Researcher: How does a binder cover exposed leucines while satisfying the charged and polar side chains around them? That is the problem at this site on a BLUF domain-containing protein from Acinetobacter.

The target sequence: MLQLCYASERIESEQELLQDLSDILSVARKFNKAHQINGVLYYSHGKFFQCLEGEAEVVENLFQSICRDPRHHQVLRFQDATVERPHFSEWSMKYVHKHSEISSLFSRFGLGQFEPHALQQEQLSGFLELLYRLDENQANLASPQGYKQRGYIPYF

The starting 64-residue minibinder: HETELERKIRLARRIIRLAIRLIQRSFRKSLREGGEEGAENFREQVRDITEIASDLIDRIFYGQ

Structure prediction before any mutation:
Amino acid sequence: MLQLCYASERIESEQELLQDLSDILSVARKFNKAHQINGVLYYSHGKFFQCLEGEAEVVENLFQSICRDPRHHQVLRFQDATVERPHFSEWSMKYVHKHSEISSLFSRFGLGQFEPHALQQEQLSGFLELLYRLDENQANLASPQGYKQRGYIPYF
Amino acid sequence: HETELERKIRLARRIIRLAIRLIQRSFRKSLREGGEEGAENFREQVRDITEIASDLIDRIFYGQ
């Protein structure tokens, strides 16, 4: 499957930030679930970073629609990767300020708190590994693993 | 005359008023959709709006 990463910058408009983020989340959650797209969208101070994981044609078509979205610009696509299985358990939107590890990593790169456009391709690998770990930790906290991992299907 | 705290509270009130308008929009949409699907979409959107609004208010008070 394709793993596609990009950075972009929010276009400030007449609409409030709360409305834009809420509208994005509502549409993206339904679409990505229906098309088996996993990943994460990070937002901070007018900047976006997104990683999308799914079938190559589906993810590519989604990315073209993302490029035409008027709520952002300066879309920078990183080099794609092919992955055997998704690294993210689902698709979600997250906020950089809730994860001091992210700003610490960017500082170690010699960058500001969150500057995804400034990532070099080799730095992207380190950033993604951090995001996988953060996603794995949140998934573990949200699910009682010992109980639900015994292979029983409870809807029967 | 306005203190820094008063400014922060004023900005937070603006976010809360917008959140209420977005919840009302979501409620009207759920009525048009109807049934269990409409109700589920409404609950999901209220959760999302509330989480985003809380996050924006945190940024006003803690600057991060």
């Amino acid at each position: 499957m394709l793993q596609l990463c990009y950075a972009s910058e929010r276009i400030e408009s007449e609409q409030e930030l709360l409305q834009d983020l809420s509208d994005i989340l509502s549409v993206a959650r339904k679409f990505n679930k229906a098309h088996q797209i996993n990943g994460v969208l990070y937002y901070s101070h007018g900047k976006f970073f997104q990683c999308l994981e799914g079938e190559a044609e589906v993810v590519e078509n989604l990315f073209q629609s993302i490029c035409r979205d008027p709520r952002h610009h300066q879309v920078l696509r990183f080099q794609d990767a092919t992955v055997e299985r998704p690294h993210f358990s689902e698709w979600s939107m997250k906020y950089v300020h809730k994860h001091s590890e992210i700003s610490s990593l960017f500082s170690r790169f010699g960058l500001g708190q969150f500057e995804p456009h400034a990532l070099q391709q080799e730095q992207l690998s380190g950033f993604l590994e951090l995001l996988y770990r953060l996603d794995e930790n949140q998934a573990n906290l949200a699910s009682p693993q010992g109980y639900k991992q015994r292979g029983y299907i409870p809807y029967f | 005359h306005e203190t820094e705290l008063e400014r922060k509270i004023r900005l937070a009130r603006r976010i809360i008023r917008l959140a209420i308008r977005l919840i009302q929009r979501s409620f009207r949409k759920s009525l048009r959709e109807g049934g269990e699907e409409g109700a589920e979409n409404f609950r999901e959107q209220v959760r999302d709006i509330t989480e985003i609004a809380s996050d924006l208010i945190d940024r006003i008070f803690y600057g991060q």

Modeller: Every gain, loss or tie here, like every structure, is computed rather than measured. Each step is compared with the baseline, the best design so far. Residues are the binder's unless I call them the target's.

Researcher: What does Leu22→Phe + Asp48→Glu do?

Modeller: Leu22 rests against target Leu18 and Gln19, while Asp48 touches target Leu25 and forms a salt bridge with target Arg29. The variant is a poorer predicted binder, with no reliable placement on the target. Both replacements are larger, so crowding is one possibility.

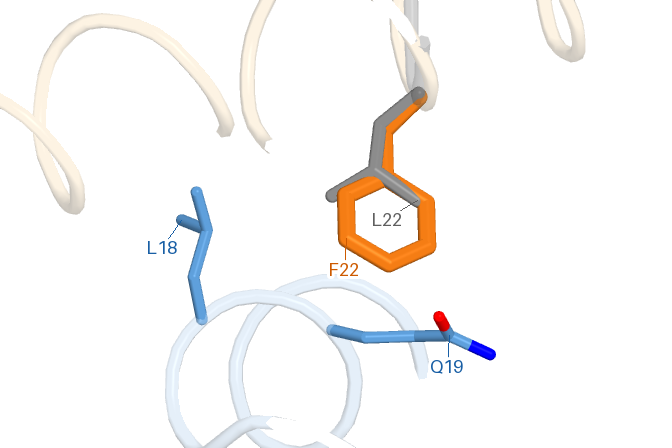
Leu22→Phe overlaid on the baseline pose near target Leu18 and Gln19, with the old side chain gray, the new one orange and target residues blue. Throughout, dashed lines are the polar contacts of just the one model drawn; the text counts only contacts that most of the models share.

Researcher: And Arg14→Ala + Leu22→Met + Ile52→His?

Modeller: Arg14 grazes target Glu16, Leu22 meets target Leu18 and Gln19, and Ile52 sits among target Leu18, Leu21, Ser22 and Leu25. Computed binding goes down sharply, and the pose is uncertain. A polar histidine may suit those leucines badly, though its effect isn't isolated.

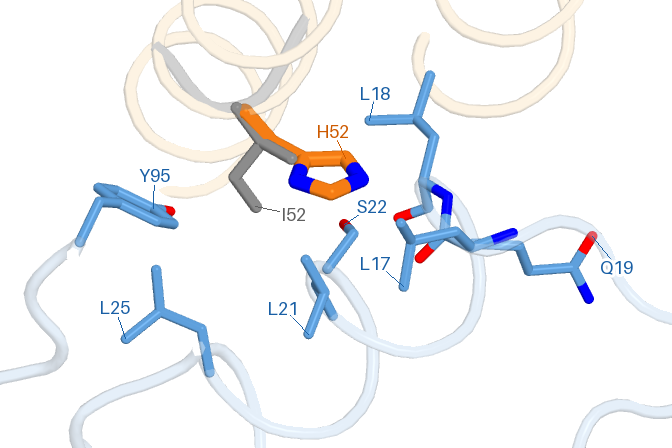
Ile52→His overlaid on the baseline pose, among target Leu18, Leu21, Ser22 and Leu25.

Researcher: What about Ile15→Tyr + Asp55→His?

Modeller: Ile15 only brushes target Leu18; Asp55 lies against target Tyr95 and hydrogen-bonds to target His97. Computed binding is about level, so the baseline stays. Tyr15 packs against target Leu18 and His55 against both target rings, perhaps offsetting the lost hydrogen bond and Arg59's lost contact with target His97.

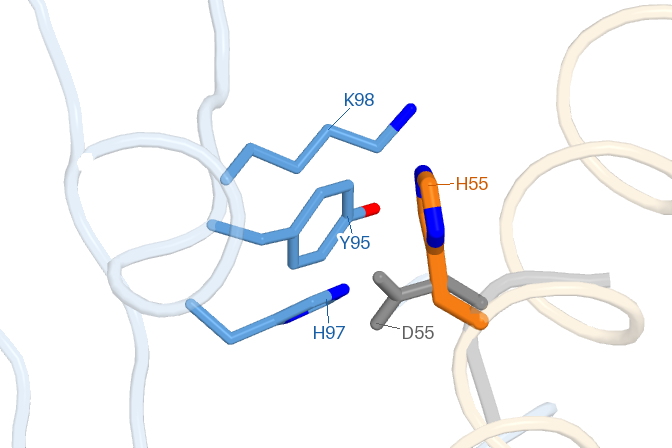
Asp55→His beside target Tyr95, His97 and Lys98.

Researcher: How does Gln45→Asn + Ile49→Tyr + Ile52→Leu fare?

Modeller: Gln45 hydrogen-bonds to target Ser26, Ile49 skims target Leu18 and Ser22, and Ile52 occupies the target's leucine patch. The modelled interface deteriorates. Without a dependable pose, the contacts can't tell us why.

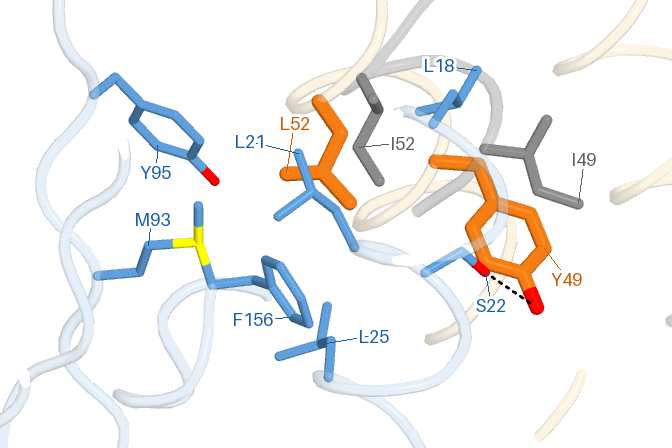
Ile52→Leu + Ile49→Tyr near target Leu18, Leu21, Ser22 and Leu25.

Researcher: What happens with Asp48→Arg + Ile52→Leu?

Modeller: Asp48 pairs with target Arg29, next to the target leucines that Ile52 covers. This is a much poorer predicted binder, with no settled pose. Arginine facing arginine would plausibly replace attraction with repulsion, and Leu52 may add its own cost.

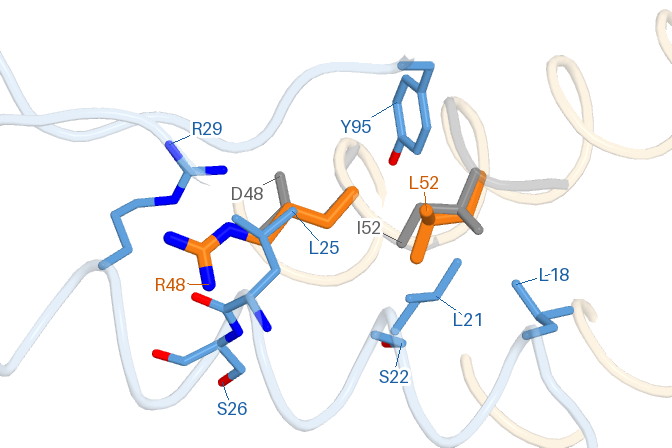
Asp48→Arg + Ile52→Leu overlaid on the baseline pose, near target Leu21, Leu25 and Arg29.

Researcher: And Ile15→Trp + Asn41→Trp + Ala53→Met?

Modeller: Ala53 contacts target Leu18, which Ile15 just reaches, and Asn41 hydrogen-bonds to target Lys30. Computed binding goes down. The placement is unclear, so I can only suggest that the added bulk is hard to accommodate.

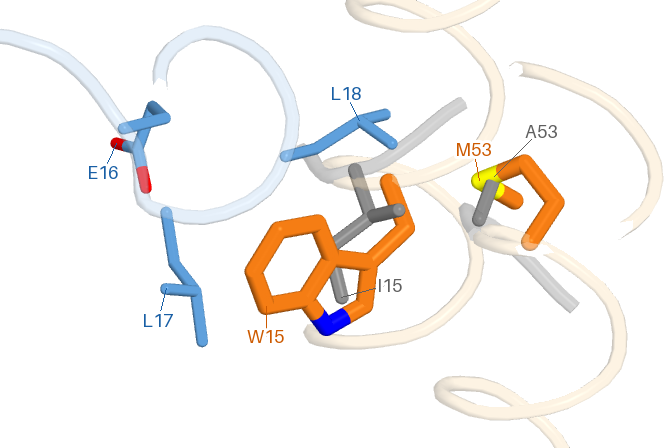
Ile15→Trp + Ala53→Met beside target Glu16, Leu17 and Leu18.

Researcher: What about Gln45→Asp + Glu51→Asn?

Modeller: Gln45 has its hydrogen bond to target Ser26, while Glu51 has no consistent partner. The modelled interface improves greatly, and this becomes the baseline. Asp45 keeps that hydrogen bond and adds a salt bridge to target Arg29, and Asn51 meets target His97. The binder also shifts, pairing Glu33 with target Lys30 and bringing Ile52 against target Tyr95, while Ala53 and Arg59 lose contacts. A second carboxylate at the arginine probably helps, but either change could drive the gain.

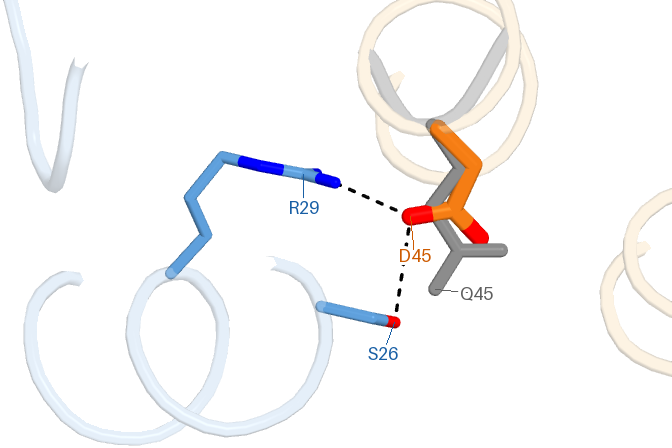
Gln45→Asp with target Ser26 and Arg29, the old binder overlaid on the new pose.

Researcher: From there, what does Glu44→Ala + Arg47→Leu do?

Modeller: Glu44 lies against target Arg29 and pairs with target Lys33; Arg47 makes no lasting contact. The result is a better predicted binder, so both changes carry forward. Ala44 still touches target Arg29, Leu47 grazes target Ala142, and Asn51 gains contact with target Tyr95. With a salt bridge gone, these contacts don't readily explain the gain.

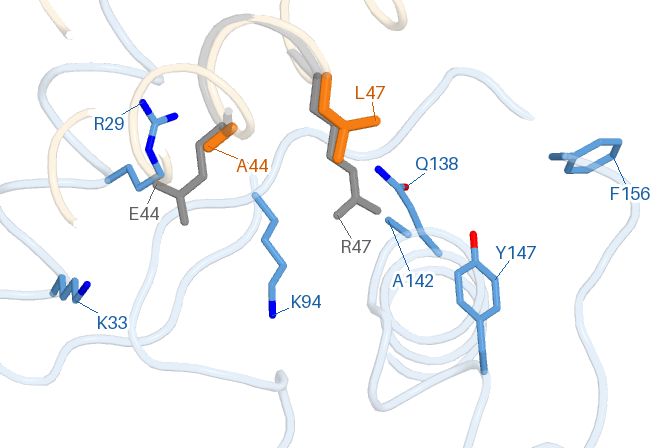
Glu44→Ala + Arg47→Leu near target Arg29, Lys33 and Ala142.

Researcher: And Ala19→Asn + Asp48→Val?

Modeller: Ala19 lightly touches target Leu18, and Asp48 spans target Leu25 and Arg29. Computed binding goes down steeply. Asn19 remains marginal, while Val48 keeps the leucine contact but cannot form the salt bridge, a likely cost. Binder Arg14 and Leu18 also lose their contacts with target Glu16.

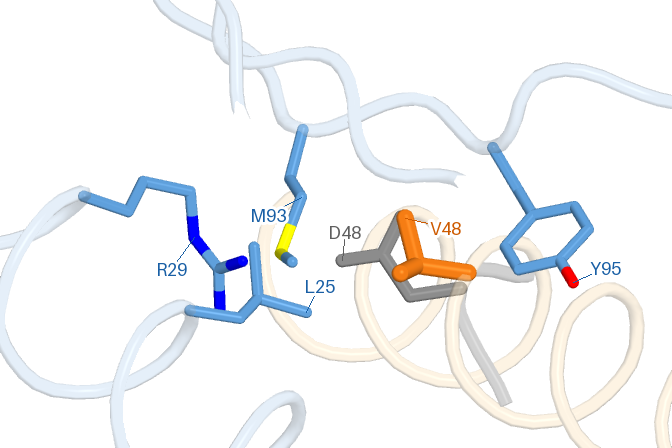
Asp48→Val beside target Leu25 and Arg29.

Researcher: How about Glu40→Asn + Leu56→Tyr?

Modeller: Glu40 forms a salt bridge with target Lys33, and Leu56 leans on target Leu18. The modelled interface deteriorates markedly. Asn40 finds no stable partner, while Tyr56 reaches target Leu17 and hydrogen-bonds to target Glu16. These contacts apparently can't replace the lost charge pair and packing.

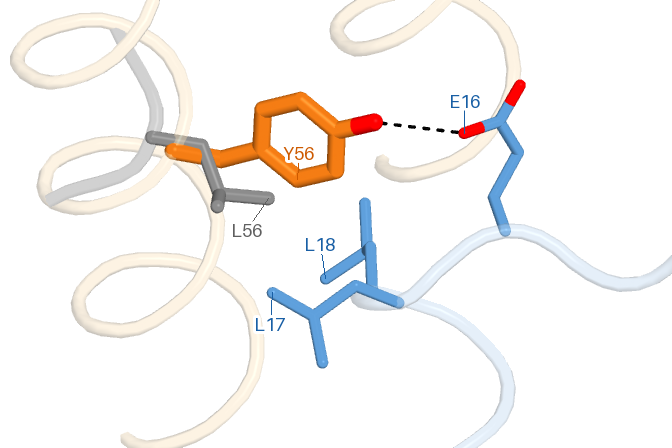
Leu56→Tyr with target Glu16, Leu17 and Leu18.

Researcher: What comes of Leu22→Ile + Leu47→Gln + Asp48→Gly?

Modeller: Leu22 contacts target Leu18 and Gln19, Leu47 brushes target Ala142, and Asp48 engages target Leu25 and Arg29. This step gives a far poorer predicted binder that can't be placed reliably. Glycine removes the carboxylate and may loosen the helix, although the other changes could contribute.

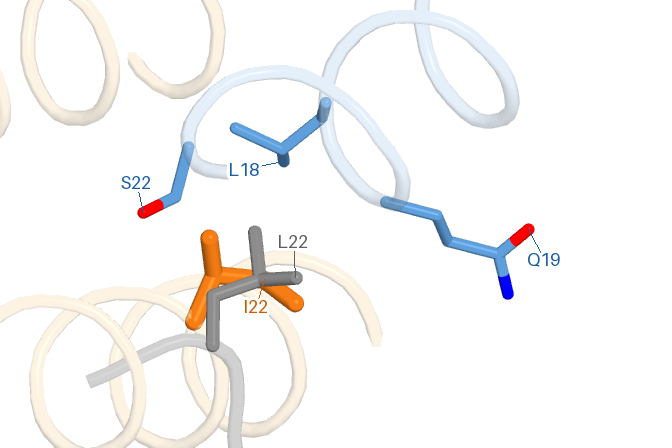
Leu22→Ile near target Leu18, Gln19 and Ser22.

Researcher: And Leu22→Met + Ile52→Tyr + Leu56→Tyr?

Modeller: All three original residues touch target Leu18, and Ile52 also meets target Leu21 and Tyr95. Computed binding goes down a long way. No clear pose emerges; two tyrosines might overfill the space around the target's leucines.

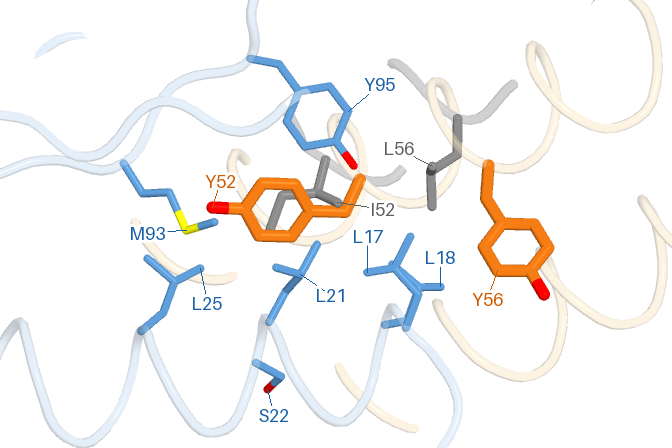
Ile52→Tyr + Leu56→Tyr near target Leu17, Leu18, Leu21 and Tyr95.

Researcher: What does Ile52→Val + Asp55→Pro do?

Modeller: Ile52 has those same contacts. In this baseline, Asp55 hydrogen-bonds to target Tyr95, His97 and the backbone of target Lys98. The modelled interface deteriorates severely. Val52 loses target Tyr95, and Pro55 touches that ring but makes none of the hydrogen bonds. Proline may also distort the helix.

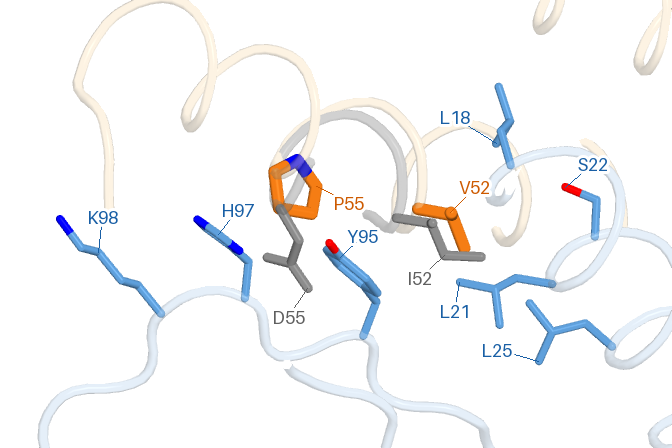
Ile52→Val + Asp55→Pro with target Leu18, Leu21, Tyr95, His97 and Lys98.

Researcher: What about Ile52→Tyr + Leu56→Lys?

Modeller: Ile52 and Leu56 share target Leu18, at the hydrophobic patch. The variant is a much poorer predicted binder. Its pose is unresolved, but a bulky ring and a charge could both be awkward against leucines.

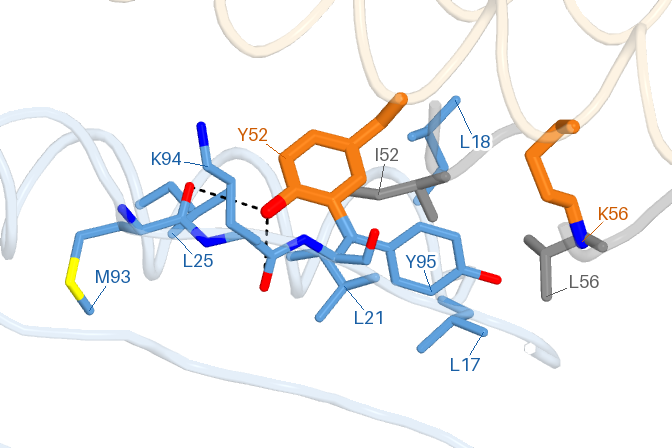
Ile52→Tyr + Leu56→Lys near target Leu17, Leu18, Leu21 and Tyr95.

Researcher: And Ala19→Gly + Ile52→Tyr?

Modeller: Ala19 skims target Leu18, while Ile52 nestles against target Leu18, Leu21 and Tyr95. Computed binding goes down heavily, again without a trustworthy pose. Tyr52 recurs in three large losses, which suggests a poor fit, though it never appears alone.

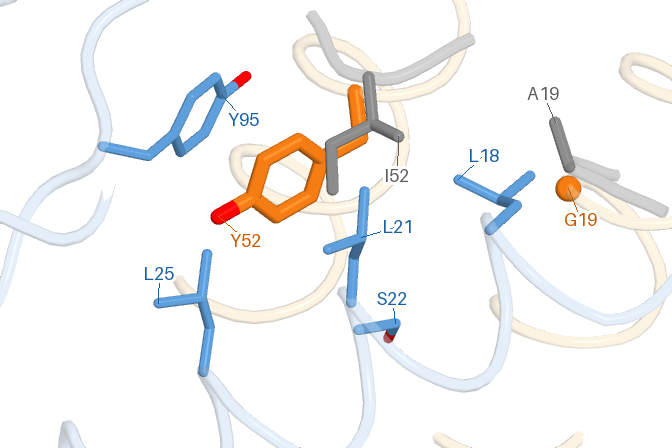
Ala19→Gly + Ile52→Tyr near target Leu18, Leu21, Leu25 and Tyr95.

Researcher: How does Asp45→Thr + Asp55→Gln fare?

Modeller: Asp45 links to target Ser26 and Arg29, and Asp55 to target Tyr95, His97 and Lys98. The modelled interface deteriorates greatly. Thr45 has no regular partner, and Gln55 hydrogen-bonds to the target backbone at Tyr95 and His97 but loses target Lys98. Removing acids from two basic neighbourhoods is the likely cause.

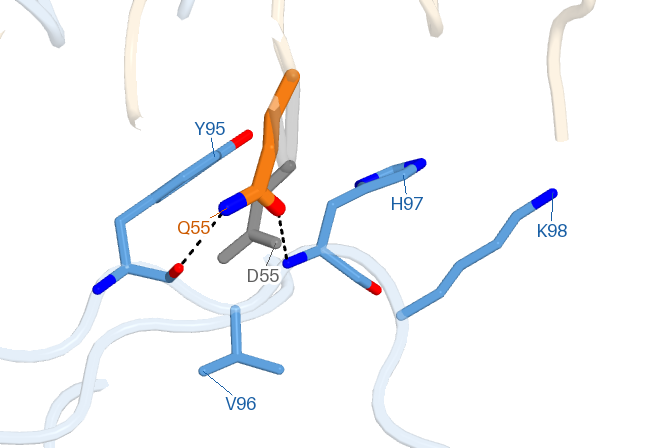
Asp55→Gln beside target Tyr95, Val96, His97 and Lys98.

Researcher: What happens with Asn41→Glu + Ile52→Leu?

Modeller: Asn41 rests on target Lys30, and Ile52 on target Leu18, Leu21 and Tyr95. Computed binding goes down. Yet Glu41 adds a salt bridge to target Arg29, and Leu52 also reaches target Ser22 and Leu25, so the contacts don't account for the loss. Every Leu52 variant falls behind, hinting that isoleucine's shape matters.

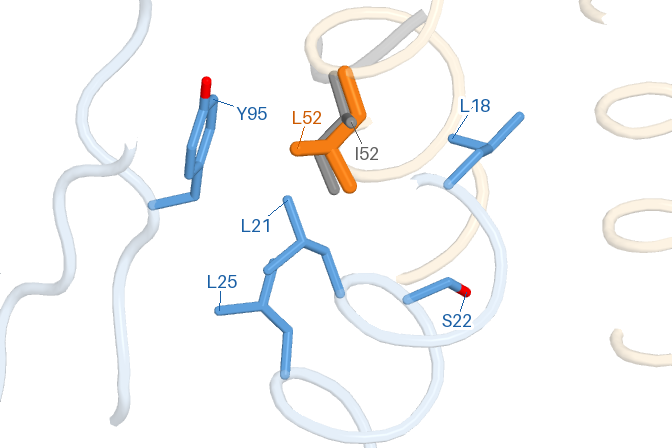
Ile52→Leu among target Leu18, Leu21, Ser22, Leu25 and Tyr95.

Researcher: And Leu47→Lys + Leu56→Ile + Arg59→Asp?

Modeller: Leu47 grazes target Ala142, Leu56 contacts target Leu18, and Arg59 just reaches target Tyr43 and His45. The modelled interface improves, giving a new baseline. Ile56 covers target Leu17 as well as Leu18, Asp59 forms a salt bridge with target Lys98, and Lys47 has no fixed partner. Ala53 regains target Leu18, while Asp55 loses its packing against target His97 but keeps the hydrogen bond. Broader hydrophobic cover and the new charge pair may both contribute.

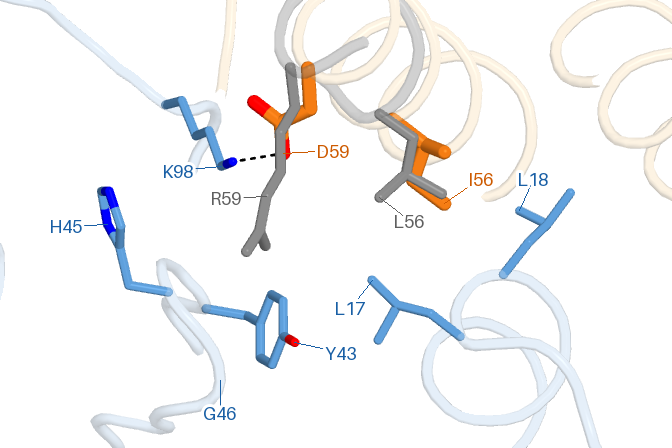
Leu56→Ile + Arg59→Asp with target Leu17, Leu18, Tyr43, His45 and Lys98.

Researcher: Which design is best overall?

Modeller: That one, a far better predicted binder than the start. It carries Glu44→Ala + Gln45→Asp + Arg47→Lys + Glu51→Asn + Leu56→Ile + Arg59→Asp.

Its sequence: HETELERKIRLARRIIRLAIRLIQRSFRKSLREGGEEGAENFRADVKDITNIASDIIDDIFYGQ

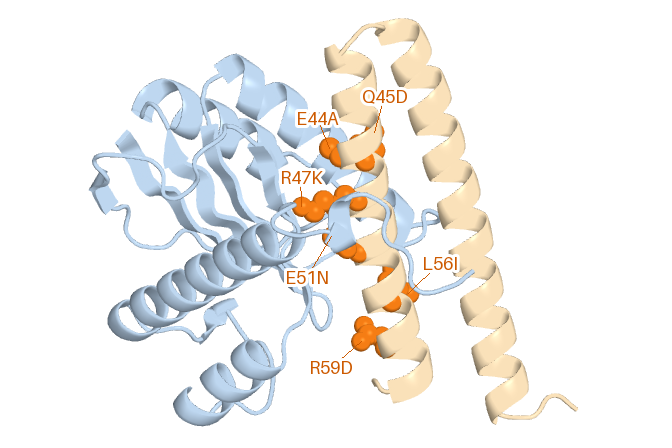
The whole final complex, with the target pale blue, the binder pale orange and side chains that differ from the start as orange spheres.

Researcher: So what does this target want from a binder?

Modeller: The predictions favor aliphatic side chains over the target's leucines. Ile52 is central, touching target Leu18, Leu21, Leu25 and Tyr95, and binder Leu18, Leu22, Ala53 and Ile56 complete the cover of target Leu18.

Around that patch, they favor complementary charges: Asp45 and Asp48 at target Arg29, Glu33 at target Lys30, Asp59 at target Lys98, and Arg14 and Arg25 at target Glu16 and Asp23. Short polar side chains, Asn51 and Asp55, suit target Tyr95 and His97, and alanine suffices at position 44.

They disfavor variants that replace Ile52 or Leu22, put tyrosine or lysine at 56, give up aspartate at 45 or 48, or introduce glycine or proline into the helices. Because the changes always come in groups, each preference at a single position remains an inference.